Q: Which surface of the target, a bacterial RNase H type-1 domain-containing protein, does this nanobody cover?

The target sequence is MAGDPGREWLLMVDGAARGNPGEAGCGAVICNETGAVAEEVCHYLGRATNNVAEYEALLVGLEGVLRLGGRRLRIQSDSELLVRQLTGQYRVRDEKLKKLYGKAVSLLRRLDAYRIIHVPREQNRMADRLANRAIDSALKKRAPQRES

The starting nanobody is QVQLVESGGGLVQAGGSLRLSCAASGRTSGINTMGWFRQAQGKEREFVATIIRVYGSTYYTNSVKGRFTISRDDATNTVYLQMNSLKPEDTAIYYCAAAAPGVVNVKGGEDYYAYWGQGTQVTVSS

Predicted complex (target, then binder):
Amino acid sequence: MAGDPGREWLLMVDGAARGNPGEAGCGAVICNETGAVAEEVCHYLGRATNNVAEYEALLVGLEGVLRLGGRRLRIQSDSELLVRQLTGQYRVRDEKLKKLYGKAVSLLRRLDAYRIIHVPREQNRMADRLANRAIDSALKKRAPQRES
Amino acid sequence: QVQLVESGGGLVQAGGSLRLSCAASGRTSGINTMGWFRQAQGKEREFVATIIRVYGSTYYTNSVKGRFTISRDDATNTVYLQMNSLKPEDTAIYYCAAAAPGVVNVKGGEDYYAYWGQGTQVTVSS
């Protein structure tokens, strides 16, 4: 039995929403093939559902990986729905999610190989913090400081 | 844990057709990528076609586009390669391959495939 056919990059993604829908953000942590963090990405999404935020996190993460030259990728998410839809276990029925799914597939097809796995929330804390930081930063900019 | 058995090879005249089959058995749950490779005598094994179950997507090497069609029957865990308009340069041993469970191998080389059949000979006479 041969060993692994090369080193893979790691992408951890998480979406956050304050309400469903609510103020939302996404975060991604990109680790190169040596395991070092190559990039952290976060974006404020405005109002979105939890599932939309999870997909947006995947999209920004994939765009970053491809820009940085990653070709073999392990993707980690704590979203059961996202993982099951992208592995073909669940159909994508929501029309908005279908559009995001199609974009994700388009990006995934540019890789050489990938796998997507579900991880417990405790193993996804960096991406979660990025997603929440994006929300907090956006809300702070819109709310002028009033109190002491 | 996964066994792949090819069938359908043989001798055919140029311009003819053959359909190869690859039956997968064992622990096939989670296998998304299956494909076909071929090796002509004296040459390195080369990619022919792949099918990715989760997307329903197929990909072909340029020399077979429009002539070969890969398909999959999930009920029988069988992958097919329909080969039309065969040419003498298609002569080779054809191997079925599958990536490890959970792996989607899009453009990766043969080292991204974990399971291989023993091959079936296709000979195209001129």

A: It covers an exposed strand, neighbouring helices and the N-terminal loop. Numbering runs sequentially along each chain. The binder's CDR3 pairs backbone to backbone with target Asp112 and Tyr114, while CDR2 rests against target Thr87, Val105 and Tyr114. The complexes are models, and every binding outcome is a prediction drawn from them.

Q: With Gly108Ile in the binder, is the complex more or less stable?

A: Less stable, by prediction. This CDR3 glycine shares a backbone hydrogen bond with target Asp112. Isoleucine leaves no reliable pose, perhaps because the site needs glycine's small size or flexibility.

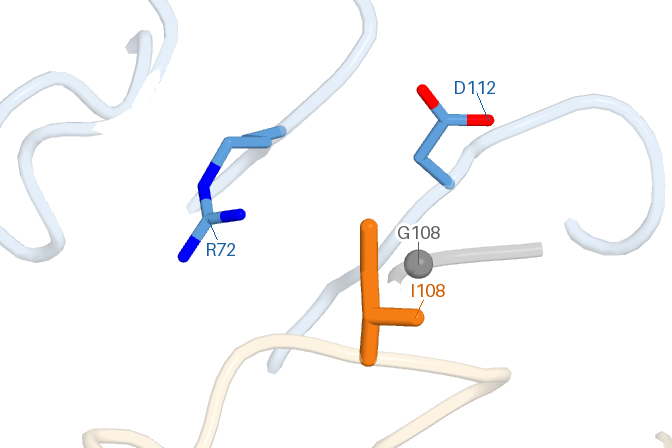
Gly108Ile near target Arg72 and Asp112, with the old side chain gray, the new one orange and target residues blue. Only one of the repeated predictions is pictured each time, with dashes for its possible hydrogen bonds; the text counts only contacts that most of the models share.

Q: Are Asn105Thr and Tyr112His favourable together?

A: No, they are predicted to be unfavourable. In CDR3, Asn105 grazes target Asp112 and Ala113, and Tyr112 lies against target Pro5, Arg72 and Ala113. The variant's placement is uncertain, and the pair does not separate the two effects.

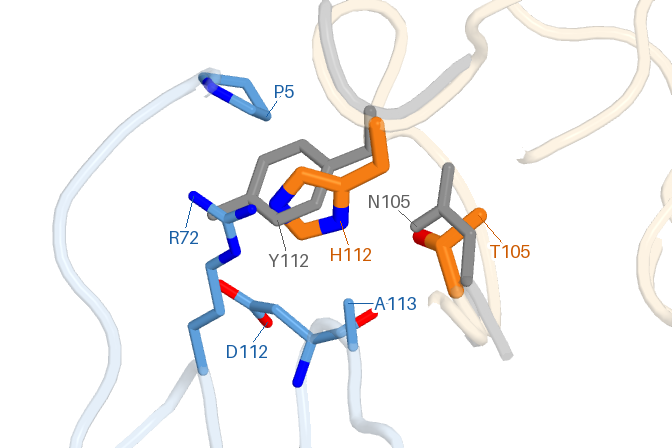
Asn105Thr and Tyr112His, overlaid on the earlier pose, with target Pro5, Arg72, Asp112 and Ala113.

Q: What does Asn105Thr do alone?

A: Predicted binding suffers, again without a dependable pose. The asparagine's faint contacts do not explain why. The starting design remains the parent sequence.

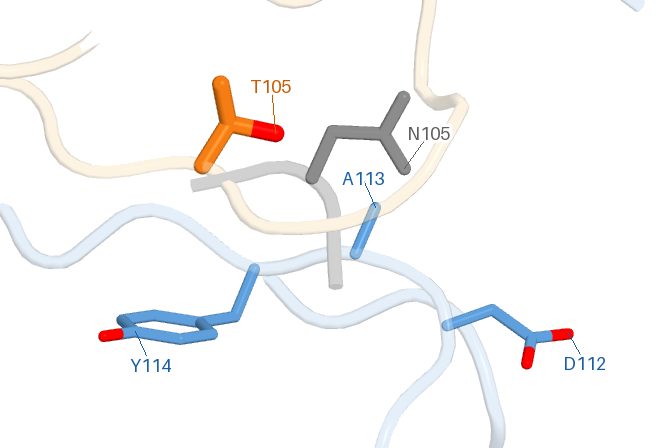
Asn105Thr beside target Asp112, Ala113 and Tyr114.

Q: Does Val106Asp raise or lower stability?

A: It lowers the computed stability. This CDR3 valine sits against target Arg109 and Tyr114, its backbone bonded to target Asp112. Aspartate gives no trustworthy pose, plausibly because it puts charge where nonpolar packing is needed.

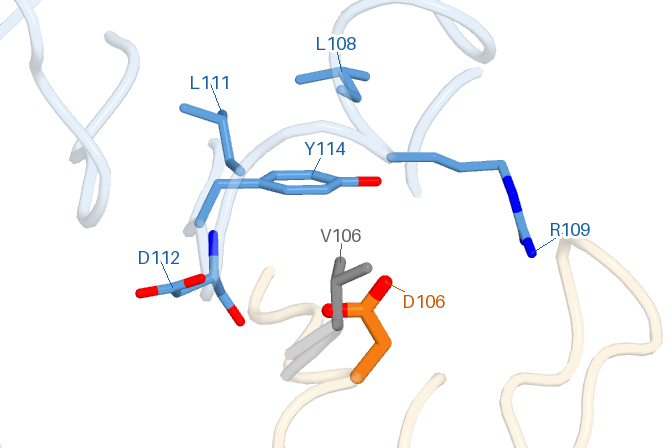
Val106Asp among target Leu108, Arg109, Asp112 and Tyr114.

Q: Is Gly102Asp a favourable change?

A: Yes, strongly so in the prediction, and it enters the parent sequence. Both residues at this CDR3 position only brush target Tyr114, Arg115 and Ile116, so contacts do not explain the gain. Replacing glycine may steady the loop.

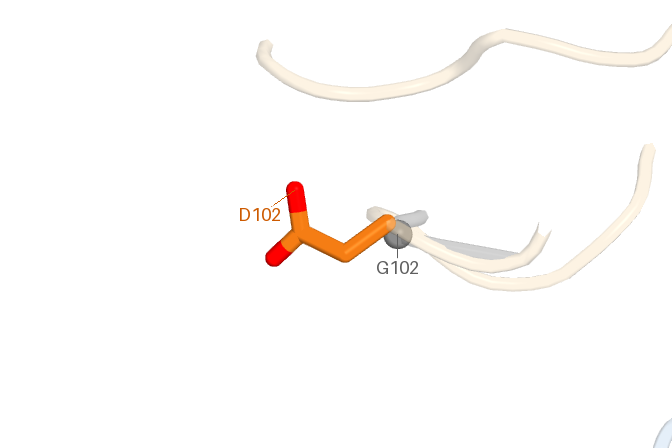
Gly102Asp, with no target residue close enough to draw.

Q: How would you characterise Tyr59Gln?

A: Neutral: predicted binding is essentially unaltered, and the change is not kept. This CDR2 tyrosine scarcely reaches target Arg109, and glutamine makes no lasting contact, so little seems at stake.

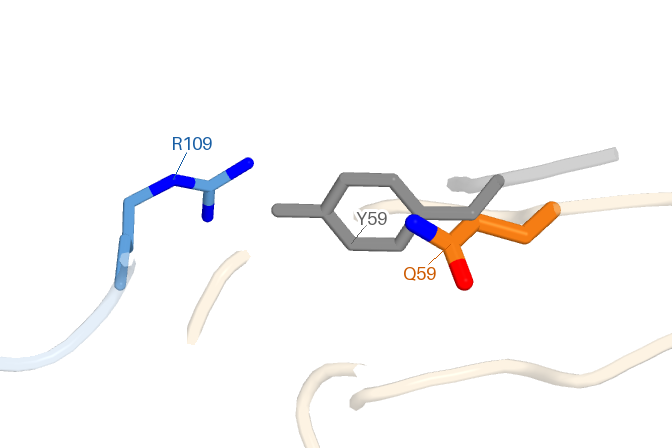
Tyr59Gln near target Arg109.

Q: Would Val54His make the complex more or less stable?

A: About equally stable in the model. Like valine, histidine at this CDR2 position lies against target Thr87 and Gly88, and it adds a hydrogen bond to the backbone of target Leu86. CDR3 gains contacts too, but without a clear benefit, so valine stays.

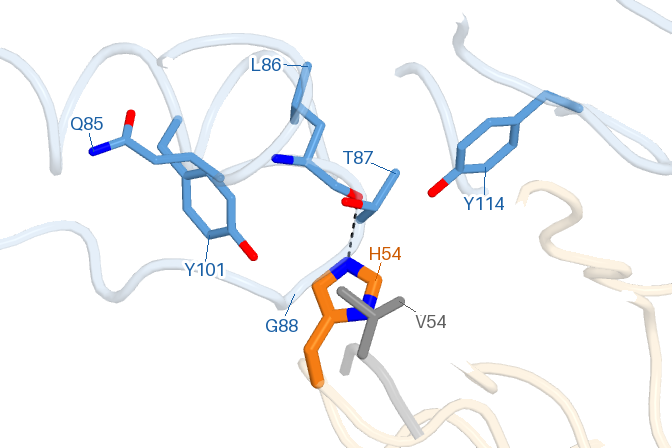
Val54His beside target Leu86, Thr87 and Gly88.

Q: Does Tyr55Leu favour binding?

A: It is predicted to be neutral and is not adopted. Leucine keeps this CDR2 position's packing on target Val105 and Arg109. It loses the packing and hydrogen bond with target Tyr114, while its backbone bonds to Arg109, which may compensate.

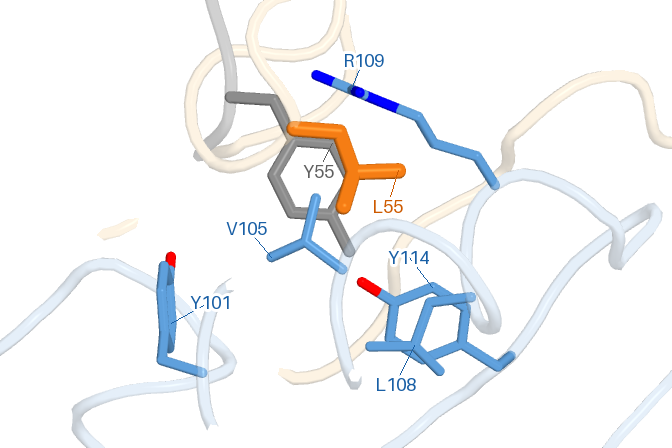
Tyr55Leu near target Val105, Arg109 and Tyr114.

Q: What is the effect of Val106Phe?

A: Predicted binding improves greatly, and the change joins the parent sequence. Phenylalanine retains valine's contacts and adds packing on target Leu108 and Asp112, suggesting that the ring fills space valine leaves empty. Binder Arg53 also gains a hydrogen bond to the backbone of target Thr87, and binder Tyr112 reaches target Glu8.

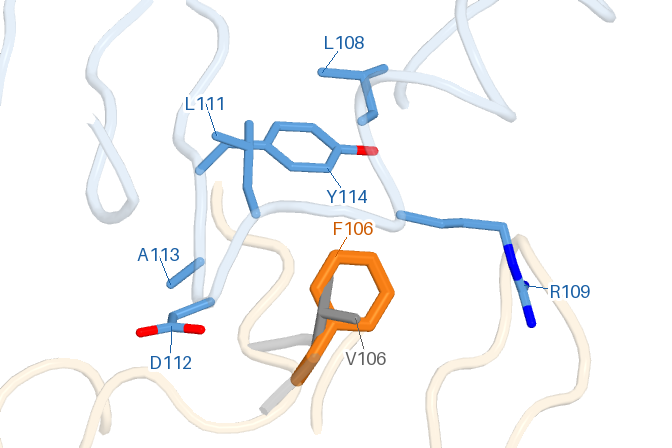
Val106Phe among target Leu108, Arg109, Asp112 and Tyr114.

Q: How stable is the complex with Ser57Trp and Tyr112Met?

A: Less stable, as modelled. In CDR2, serine skims target Arg109, whereas tryptophan settles against it and target Val105; binder Tyr55 loses packing nearby. Methionine keeps target Arg72 and Ala113 but gives up the tyrosine's contacts with Pro5, Glu8 and Arg115. Either change could be responsible.

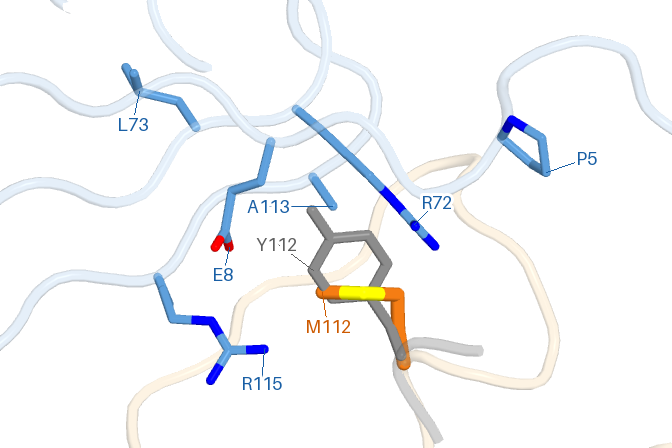
Tyr112Met with target Pro5, Glu8, Arg72, Ala113 and Arg115.

Q: Is Asp111Glu favourable?

A: No, the prediction is unfavourable. Glutamate preserves this CDR3 residue's salt bridge with target Arg72 and packing on Pro5, but its backbone hydrogen bonds to target Gly3 and Asp4 disappear. Binder Lys107 also nears the like-charged target Arg71. The longer side chain probably shifts the loop.

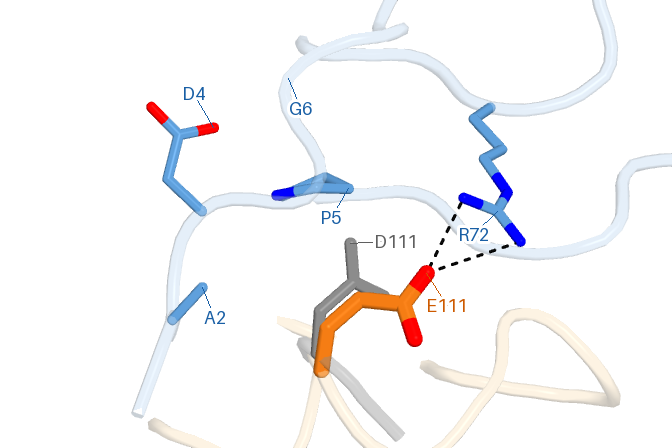
Asp111Glu near target Asp4, Pro5 and Arg72.

Q: Characterise the effect of Phe106Asp.

A: Predicted binding suffers badly. The ring's packing and the backbone bond to target Asp112 give way to glancing contacts with target Arg109 and Asp112. A short, charged side chain seems ill suited here, even with an arginine nearby.

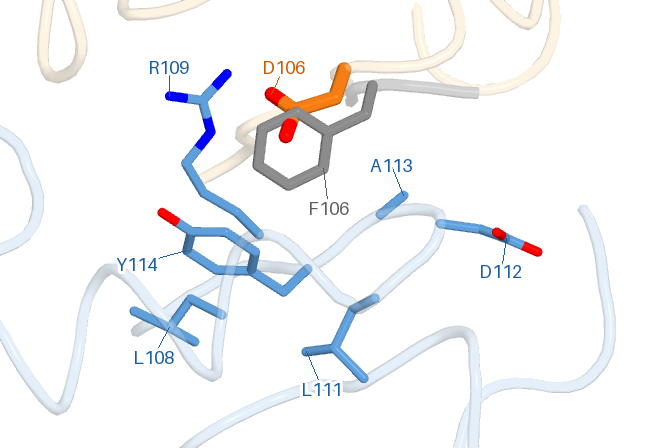
Phe106Asp among target Leu108, Arg109, Asp112 and Tyr114.

Q: Do Val54Ile and Asp102Ser leave the complex more or less stable?

A: More stable by prediction, and both enter the parent sequence. Isoleucine touches target Thr87 and Gly88 more lightly than valine. Serine keeps the backbone bond that aspartate by now makes with target Ile116, so a negative charge seems unnecessary. These contacts do not account for the gain, and neither change can be credited alone.

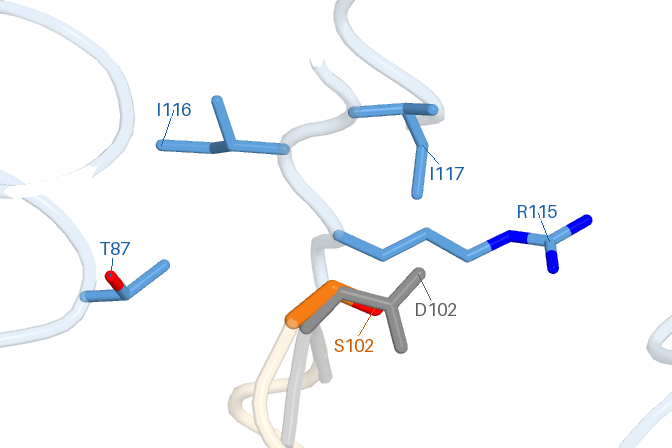
Asp102Ser near target Arg115, Ile116 and Ile117.

Q: Is Phe106Tyr good for binding?

A: No, it is predicted to be very unfavourable. Tyrosine keeps most of the ring's contacts but loses target Leu111, and binder Tyr112 slips off target Glu8. Despite new CDR2 contacts, the added hydroxyl appears to fit poorly in this partly nonpolar site.

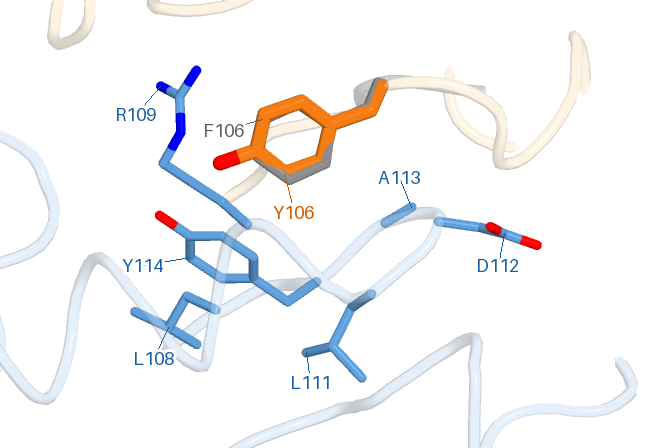
Phe106Tyr among target Arg109, Leu111, Asp112 and Tyr114.

Q: What does Gly108Asn do?

A: Computed binding falls sharply. Glycine's backbone bonds to target Arg72 and Asp112, whereas asparagine holds no persistent contact. Binder Asp111 and Tyr112 also lose contacts with the target's N-terminal loop. As with isoleucine, a side chain probably disrupts the local backbone shape.

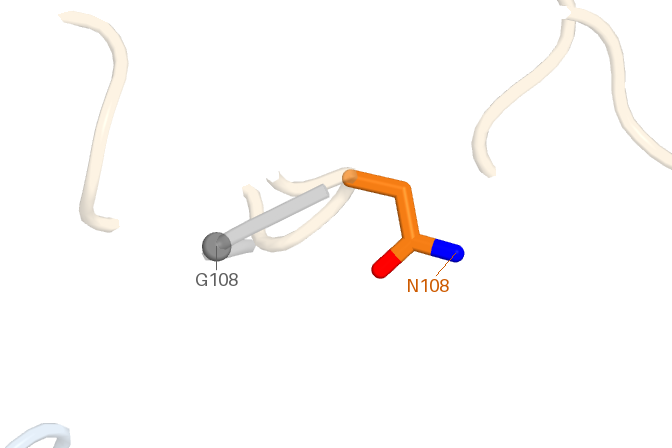
Gly108Asn, with the old binder overlaid on the new pose and no target residue close enough to draw.

Q: Is the complex more or less stable with Tyr55Leu and Phe106Gln?

A: Much less stable in the model. Leucine packs on target Val105, Leu108 and Arg109 but lacks the bond to Tyr114. Glutamine trades the ring's packing for hydrogen bonds to the backbone of target Arg109 and Leu111, and binder Asp111 loses its salt bridge. Glutamine is the likelier cause, since Tyr55Leu alone is neutral, though on an earlier parent sequence.

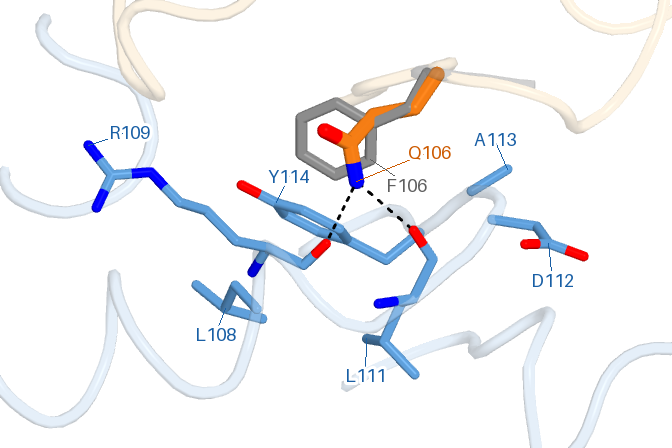
Phe106Gln among target Arg109, Leu111, Asp112 and Tyr114.

Q: Is Tyr113Ile a favourable change?

A: No, it carries a large predicted penalty. This CDR3 tyrosine's backbone bonds to target Gly3, while isoleucine has no steady contact. Binder Gly108 and Asp111 lose backbone bonds too, suggesting that the tyrosine supports the loop's shape.

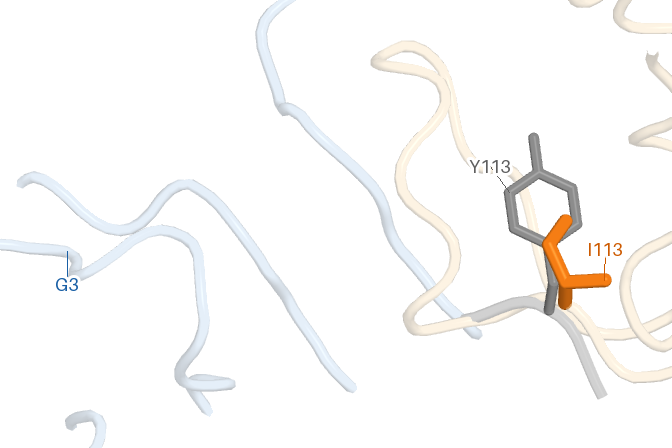
Tyr113Ile near target Gly3.

Q: How does Tyr112Met alone affect binding?

A: Predicted binding suffers. Methionine reaches only target Arg72 and Ala113, losing the packing on Pro5, Glu8 and Arg115 and the hydrogen bond to Glu8. Binder Gly108 and Asp111 also lose backbone bonds. Tyrosine's broad ring and hydroxyl apparently bridge these target segments better.

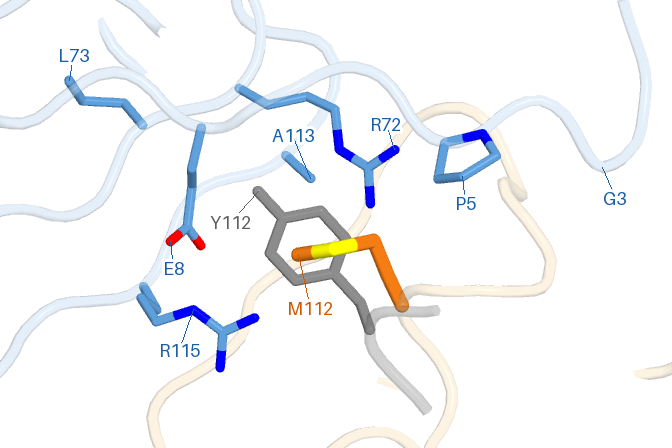
Tyr112Met with target Pro5, Glu8, Arg72, Ala113 and Arg115.

Q: Which design is best overall?

A: The parent sequence carrying Val54Ile, Gly102Ser and Val106Phe. It is predicted to bind far better than the start, with a confidently modelled interface.

Its sequence is QVQLVESGGGLVQAGGSLRLSCAASGRTSGINTMGWFRQAQGKEREFVATIIRIYGSTYYTNSVKGRFTISRDDATNTVYLQMNSLKPEDTAIYYCAAAAPSVVNFKGGEDYYAYWGQGTQVTVSS

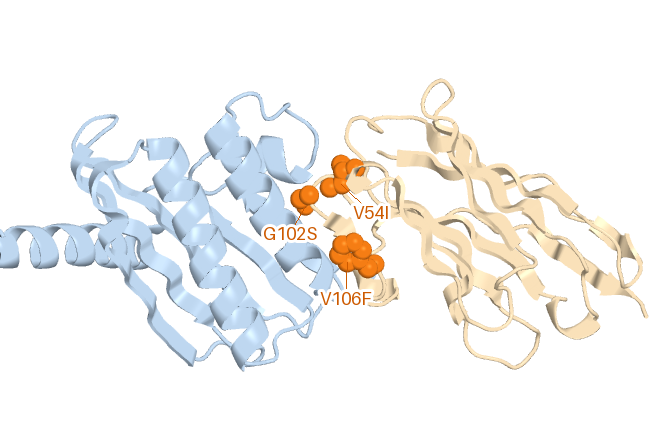
The final complex, target pale blue and binder pale orange, with side chains that differ from the start as orange spheres.

Q: What does this target want from a binder?

A: The predictions favor a CDR3 that pairs with the target's exposed strand, through backbone bonds from binder Ser102 to target Ile116, Val104 to Tyr114, and residues 106 to 108 to Asp112. They favor phenylalanine at binder position 106, against target Arg109, Leu111 and Tyr114, and serine or aspartate over glycine at 102.

They also favor keeping binder Asn105, the flexible Gly108, the short acid Asp111 facing target Arg72, and the aromatic Tyr112 and Tyr113 by the target's N-terminal loop. CDR2 looks more tolerant at 54, 55 and 59. The changes to avoid are polar or charged groups at 106, even one hydroxyl, side chains at 108, threonine at 105, a longer acid at 111, and loss of the rings at 112 and 113.